# Fitting a helical minibinder to a helix and its neighbouring loops and strand

The surface covered by the binder centres on a target helix bearing tyrosines and a serine. On one side lies a loop with nonpolar side chains, and on the other a strand carrying a glutamate. The target is a large polyvalent protein-associated domain-containing protein from Eubacteriales, possibly a single domain of it.

Target sequence: MVRNVSIVTDLNGDKMVLINEVIFKGKKSINWDDVRAYLKSYVGEFYEIADTKDIVYIGNDLPDEYASSKYTYSLKGANAKAKANASQGIPQMLEIAVGKHFRENSGEKHQRNAANGWYRYDSRFALPVYGDNGKVDHYNVFHASMLIRHASDGKMYLYDILDIKKETSNPFKS

Starting binder, 66 residues: SIEEIIKELEIIFKELTKIKKGLNKELDKVPPGSPRAKELIRQIKIVLNARITVVTAIIKLKNLLE

This is the structural model for those sequences.
Amino acid sequence: MVRNVSIVTDLNGDKMVLINEVIFKGKKSINWDDVRAYLKSYVGEFYEIADTKDIVYIGNDLPDEYASSKYTYSLKGANAKAKANASQGIPQMLEIAVGKHFRENSGEKHQRNAANGWYRYDSRFALPVYGDNGKVDHYNVFHASMLIRHASDGKMYLYDILDIKKETSNPFKS
Amino acid sequence: SIEEIIKELEIIFKELTKIKKGLNKELDKVPPGSPRAKELIRQIKIVLNARITVVTAIIKLKNLLE
């Protein structure tokens, strides 16, 4: 059986998370309750971002925020499916994340769990597209921002994945 | 039935969660970095991976019902 999730390197030397199975596919729309339930399996875990050695925790708020944020409700079609299935690769997406960017807490008082501000990291993942023969025809590659809150306890927590965009270049060709 | 299998998997997930909690309590009682602590961390990772496998199976089975 093929591994569902792995880290691969493209021809330019850049890493991405290869997710080899689409498990969230809904007939008309994504069942975000299923995504929420999946993400609860990660709560309490932590992962190291290799680039910065930052330790990022999965808090109790991630499943609800990921599945029901305003950003998530705005997603349609392929991008909704992409975000749902990206949940399978969160540990690996954190491991390969780059481009750390800081922002102070913007004054949203309900976000007190971000007392020390916000970080964004860039990450990448790929999902299979199947041909008529049932075999993988190609992969769609997506860029995403991982939104991390820096809480008053001094810990960093993954809060959401945002700005999901399908890449138009071919990263497997030199 | 597929619904009955899903219910059984949900029970297994709950039991795995109880096992993980028990291992974490035991880990709290031993010196950090000791051989026993390292073995407990290894077992916790195995149980975590099992929990992810079970929830993935539940979702795949729900897909068959749609």
């Amino acid at each position: 059986m093929v591994r569902n999730v792995s880290i691969v390197t493209d021809l330019n030397g850049d890493k991405m998370v290869l997710i080899n199975e689409v498990i969230f596919k809904g007939k008309k729309s994504i069942n975000w309750d299923d995504v929420r339930a999946y993400l609860k399996s990660y709560v309490g875990e932590f992962y190291e971002i290799a680039d910065t050695k930052d330790i990022v925790y999965i808090g109790n708020d991630l499943p609800d925020e990921y599945a029901s944020s305003k950003y998530t409700y705005s997603l349609k079609g392929a991008n909704a499916k992409a975000k749902a299935n990206a949940s399978q690769g969160i540990p690996q997406m954190l491991e390969i994340a780059v481009g750390k960017h800081f922002r102070e807490n913007s004054g949203e008082k309900h976000q007190r769990n971000a007392a020390n501000g916000w970080y964004r990291y860039d990450s990448r993942f790929a999902l299979p597209v199947y041909g008529d023969n049932g075999k993988v025809d190609h992969y769609n590659v997506f860029h995403a921002s991982m939104l991390i809150r820096h809480a008053s306890d001094g810990k960093m927590y993954l809060y959401d994945i945002l700005d999901i965009k399908k890449e138009t270049s071919n990263p497997f060709k030199s | 039935s597929i619904e009955e299998i899903i219910k059984e998997l949900e029970i297994i997930f709950k039991e795995l969660t109880k096992i993980k909690k028990g291992l974490n309590k035991e880990l709290d009682k031993v010196p950090p970095g000791s051989p026993r602590a390292k073995e407990l961390i290894r077992q916790i990772k195995i149980v975590l991976n099992a929990r992810i496998t079970v929830v993935t199976a539940i979702i795949k089975l729900k897909n068959l019902l749609e």

All structures here are computed models, and all binding outcomes are predictions drawn from them.

The binder's first helix sets Phe13 against target Ser41 and pairs Lys20 with target Glu45. Along its second helix, Leu48, Ile52, Val55, Thr56 and Ile59 lie across the target from Glu45 to Ile23, followed by polar contacts from Lys60, Lys62 and Asn63. Every replacement is in the binder, and each variant is built on and compared with the running best, initially this starting design.

## The central helix and its flanks

The predicted binding call for Lys20→Met/Arg51→Glu/Val55→Trp/Glu66→Ser is a loss. The variant cannot be placed reliably, so its contacts are unknown. Methionine cannot keep the salt bridge to target Glu45, and tryptophan may crowd target Tyr38, but no single cause can be assigned.

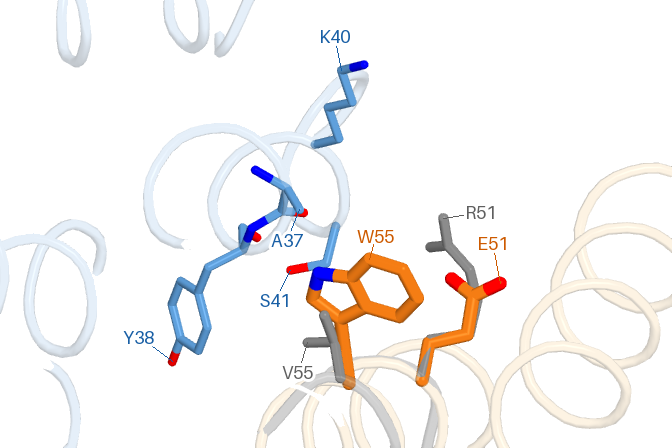
Val55→Trp and Arg51→Glu, laid onto the earlier pose near target Ala37, Tyr38, Lys40 and Ser41, with old side chains gray, new ones orange and target residues blue. In every panel, a dashed line is a polar contact in that particular model; some don't hold up in repeat predictions, and the text doesn't count them.

For Phe13→Leu/Ile59→Lys, predicted affinity is compromised, again without a dependable model. Binder Ile59 normally nestles against target Ile23, Phe24 and Tyr38, where a charge would probably be costly to bury. The smaller side chain at 13 may also contribute.

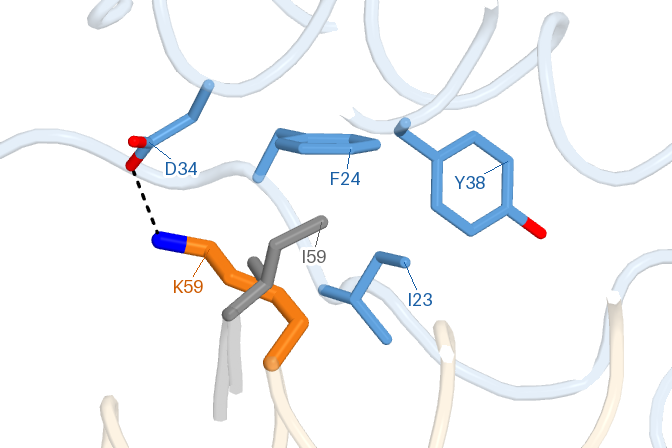
Ile59→Lys beside target Ile23, Phe24, Asp34 and Tyr38.

In the Arg51→Lys variant, the binder's modelled hold is much stronger, and this becomes the running best. Arginine only grazes target Lys40 and Ser41, whereas lysine settles against Ser41. Both are positive, so the benefit probably comes from the fit of the slimmer side chain.

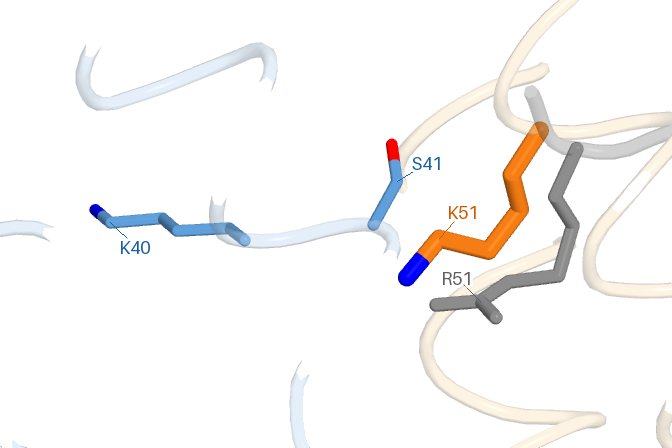
Arg51→Lys beside target Lys40 and Ser41.

With Lys20→Tyr/Leu48→Ile, computed affinity worsens sharply, and no reliable arrangement emerges. Binder Lys20 normally hydrogen-bonds to the backbone of target Val43 and pairs with Glu45, which binder Leu48 also touches. Either the lost charge or the altered branching could disturb this corner.

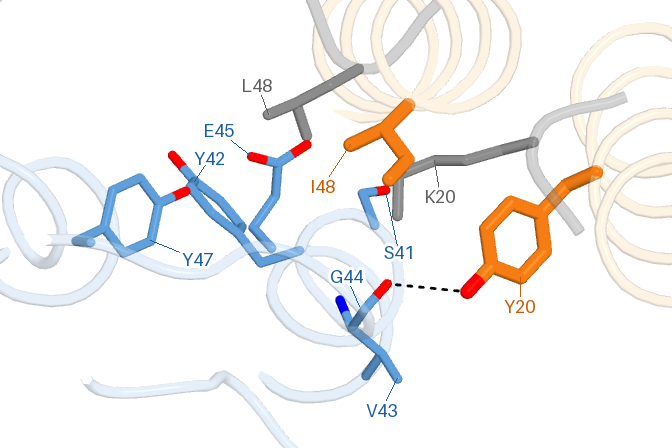
Lys20→Tyr and Leu48→Ile near target Ser41, Tyr42, Glu45 and Tyr47.

Lys51→Ser/Val55→Leu leaves the predicted hold looser than that of the running best. The short serine hardly reaches target Ser41. Leucine adds target Ala37 to the contact with Tyr38, and binder Asn63 gains target Lys25, but binder Ile59 loses Tyr38. New contacts need not make up for old ones.

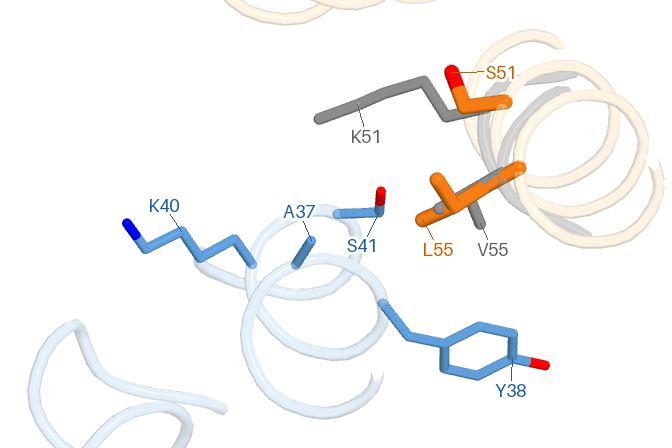
Val55→Leu and Lys51→Ser near target Ala37, Tyr38, Lys40 and Ser41.

## From the nonpolar loop along the helix

The predicted call for Ile59→Asn/Glu66→Gln is a large loss, with no trustworthy placement. Binder Glu66 only skims the target, so suspicion falls on the polar amide introduced beside target Ile23, Phe24 and Tyr38, although this pair cannot prove it.

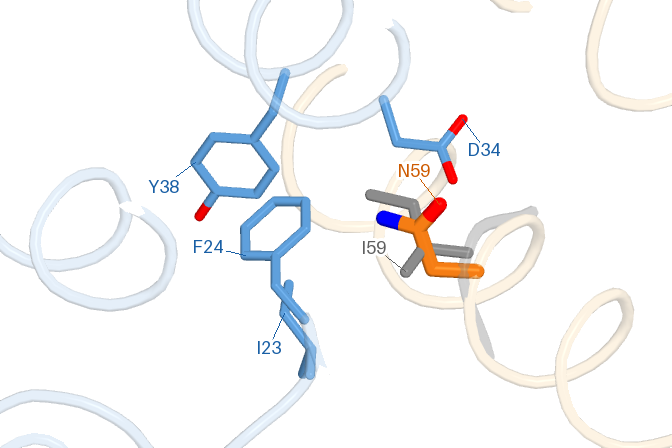
Ile59→Asn, laid onto the earlier pose near target Ile23, Phe24, Asp34 and Tyr38.

Expected affinity for Ile59→Gln/Lys62→Phe is severely compromised, and the binder's position is uncertain. Another amide replaces the nonpolar side chain at 59, while phenylalanine cannot reproduce the salt bridge from binder Lys62 to target Asp34.

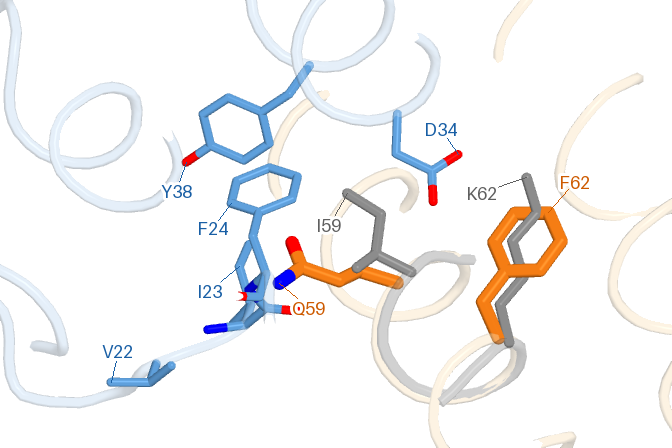
Ile59→Gln and Lys62→Phe, laid onto the earlier pose near target Ile23, Phe24, Asp34 and Tyr38.

In the Phe13→Tyr/Leu48→Met/Lys51→Asn/Lys62→Tyr variant, the computed hold is weaker. Binder Tyr13 hydrogen-bonds to the backbone of target Ala37, binder Met48 reaches target Tyr42 as well as Glu45, and binder Lys20 gains a bond to the target Ser41 backbone. However, the new residues at 51 and 62 only brush target Ser41 and Asp34, and these losses may outweigh the additions.

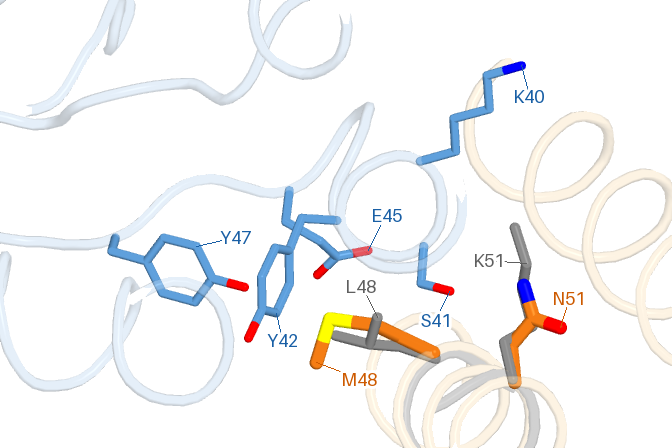
Leu48→Met and Lys51→Asn near target Lys40, Ser41, Tyr42 and Glu45.

With Lys51→Glu/Thr56→Leu, predicted affinity falls steeply, and the complex cannot be modelled with confidence. The first replacement reverses the charge beside target Ser41, and the second puts a larger, nonpolar group against target Ile23. Either could be responsible.

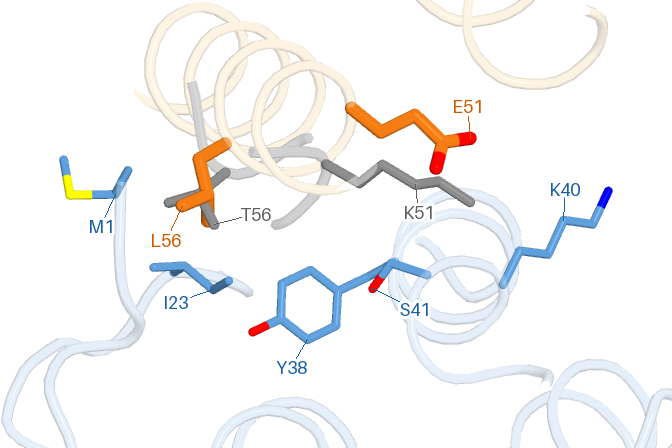
Thr56→Leu and Lys51→Glu near target Ile23, Tyr38, Lys40 and Ser41.

Val55→Met/Lys62→Leu leaves the modelled hold looser. Methionine still meets target Tyr38, but leucine gives up the salt bridge to target Asp34, and binder Lys51 slips off target Ser41. That slip may matter, since position 51 has already proved sensitive.

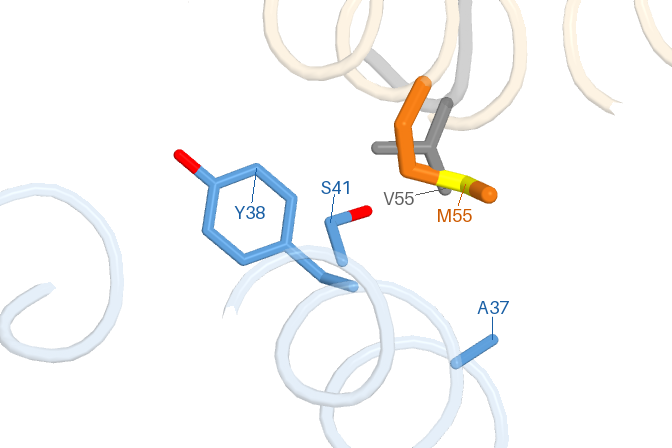
Val55→Met beside target Ala37, Tyr38 and Ser41.

## Glu45 and the patch around Tyr38

The predicted call for Lys20→His/Val55→Ile is a gain, and both replacements are carried forward. Histidine gives up the salt bridge and the bond to target Val43, but still lies against target Glu45 and hydrogen-bonds to it. Isoleucine keeps valine's branching near the backbone while covering target Ala37 as well as Tyr38. Their contributions cannot be separated.

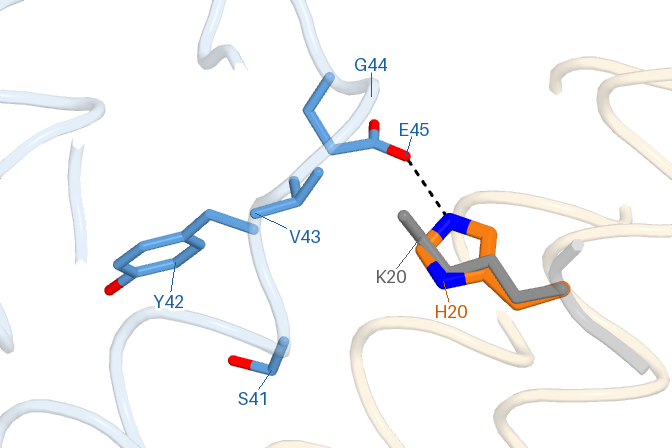
Lys20→His near target Ser41, Val43, Gly44 and Glu45.

For Ile59→Asn alone, predicted affinity is severely compromised, with no dependable model. This time the replacement is isolated. Together with the lysine and glutamine variants, it suggests that target Ile23, Phe24 and Tyr38 need a nonpolar partner here.

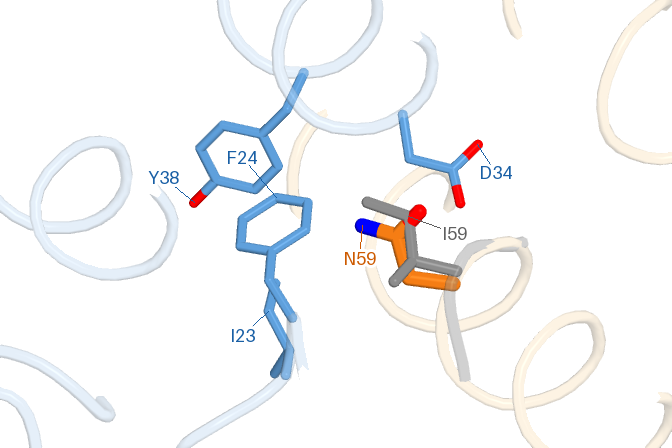
Ile59→Asn, laid onto the earlier pose beside target Ile23, Phe24, Asp34 and Tyr38.

In the Thr56→Ile variant, the expected hold is much weaker. Isoleucine keeps the contact with target Ile23 and extends to Tyr38, but binder Ile59 loses that same tyrosine. The larger residue may displace its neighbour, which would also fit the earlier result with leucine at 56.

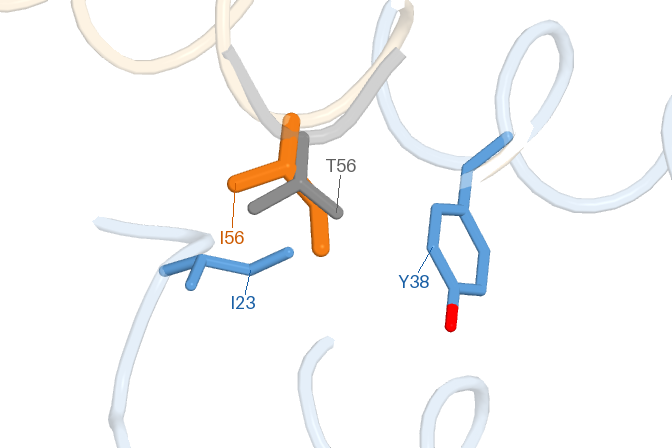
Thr56→Ile beside target Ile23 and Tyr38.

With Phe13→Thr/Lys62→Phe, computed affinity worsens greatly, and no placement is reliable. The variant removes both the ring resting on target Ser41 and the charge paired with target Asp34, so the blame cannot be divided.

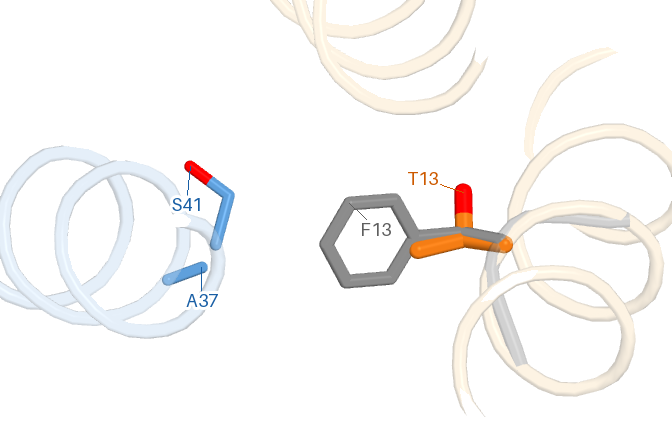
Phe13→Thr, laid onto the earlier pose near target Ala37 and Ser41.

## The strand and the end of the target helix

Asn24→Leu/Asn63→Gln leaves the predicted hold much tighter, making a new running best. Binder Asn24 only grazes target Glu45, whereas leucine rests on target Gly44, and binder Leu27 now meets target Phe46. Glutamine preserves the hydrogen bond to the target Ile23 backbone. Binder Ile59 and Glu66 lose contact with target Ile23 and Lys27, respectively. The new nonpolar cover on the strand is a plausible explanation, though neither replacement is tested alone.

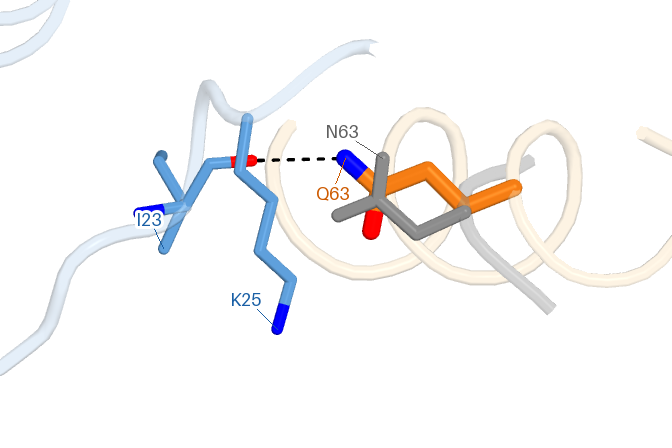
Asn63→Gln beside target Ile23 and Lys25.

The predicted call for Ile52→Met is a loss. Methionine keeps isoleucine's contacts with target Tyr38 and Tyr42 and adds Arg3 and Ser41, while binder Asn49 gains target Met1. The contacts do not explain the result, although a more flexible side chain may cost more to hold in place.

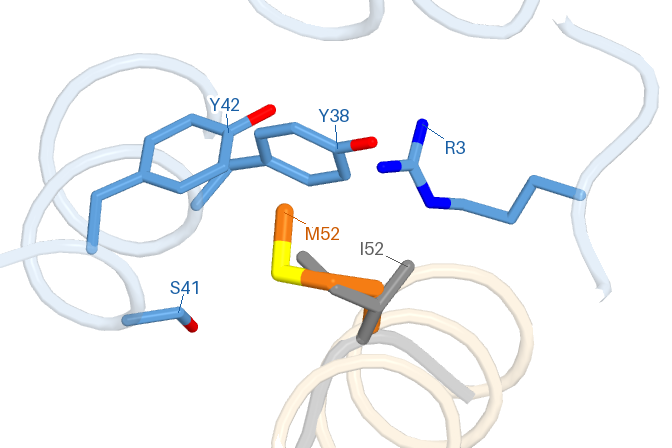
Ile52→Met among target Arg3, Tyr38, Ser41 and Tyr42.

Expected affinity for Phe13→Tyr/Ile41→Leu/Ile44→Thr/Leu64→Ala is improved, and all four are kept. Where phenylalanine simply rests on target Ser41, tyrosine hydrogen-bonds to its side chain and backbone. Binder Leu41 and Thr44 only skim target Phe46 and Glu45, and Ala64 has no lasting contact. Tyrosine is thus a likely but unproven contributor, having also appeared in a weaker variant. The salt bridge from binder Lys62 to target Asp34 disappears, so it seems dispensable here.

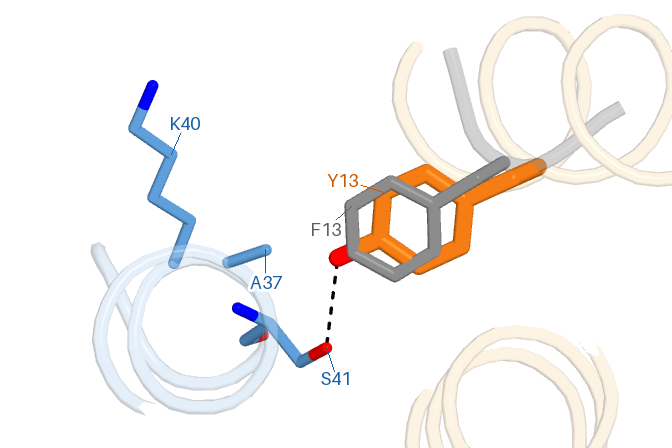
Phe13→Tyr near target Ala37, Lys40 and Ser41.

In the His20→Asn/Leu27→Met/Thr44→Arg/Ile52→Phe variant, the modelled hold is far weaker. Binder Arg44 forms a salt bridge with target Glu45, and binder Phe52 adds target Ser41 to Tyr38 and Tyr42. Yet binder Asn20 scarcely reaches target Glu45, and binder Met27 leaves target Phe46. Binder Tyr13, Leu24 and Leu48 also lose the target's Ser41 backbone, Gly44 and Tyr42, respectively, suggesting a broad disturbance of the fit.

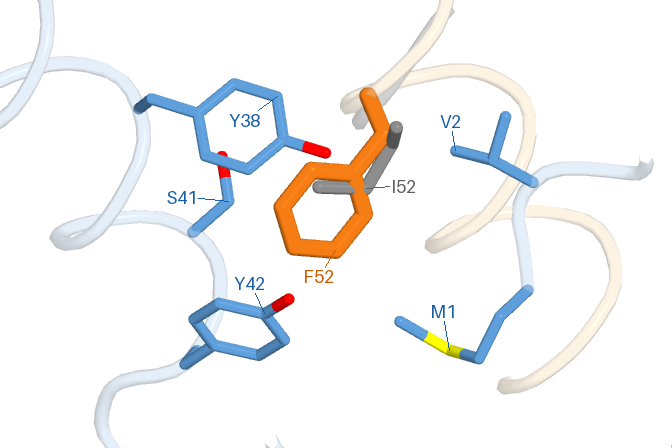
Ile52→Phe near target Met1, Tyr38, Ser41 and Tyr42.

## What this surface favours

The best design overall carries Phe13→Tyr/Lys20→His/Asn24→Leu/Ile41→Leu/Ile44→Thr/Arg51→Lys/Val55→Ile/Asn63→Gln/Leu64→Ala. It is predicted to bind far better than the start, with a confidently modelled interface.

Final binder: SIEEIIKELEIIYKELTKIHKGLLKELDKVPPGSPRAKELLRQTKIVLNAKITVITAIIKLKQALE

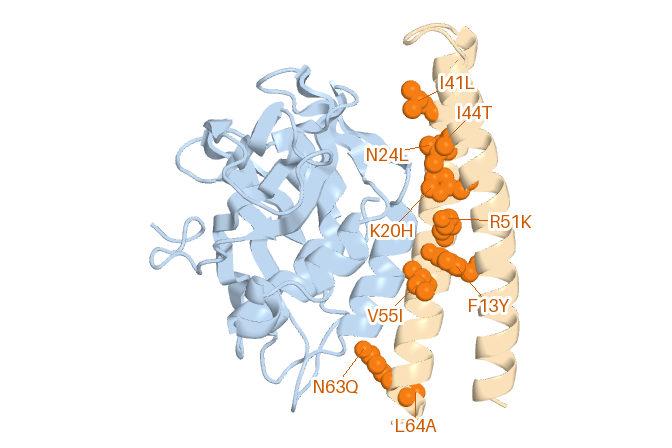
The final complex, with the target pale blue, the binder pale orange and side chains that differ from the start as orange spheres.

The predictions favour a closely fitted, mostly aliphatic core. Binder Ile52 and Ile55 cover the target helix around Tyr38, Ile59 meets target Phe24, Asp34 and Tyr38, and the small Thr56 sits against target Ile23. Toward the strand, binder Leu48 spans target Ser41, Tyr42 and Glu45, while binder Leu24 and Leu27 cover target Gly44 and Phe46.

Around this core, the models favour well-placed polar groups: binder Lys51 and Tyr13 bonding to target Ser41, binder His20 to target Glu45, and binder Gln63 to the target Ile23 backbone. Binder Lys60 keeps its salt bridge to target Glu21, though it is never varied. Of the retained replacements, only lysine at 51 is supported by a variant of its own.

The predictions argue against polar or charged residues at binder position 59, larger nonpolar ones at 56, and methionine at 52. Less certainly, they disfavour short or acidic side chains at 51 and phenylalanine at 52. Above all, they caution against adding a contact at the price of dislodging its neighbours.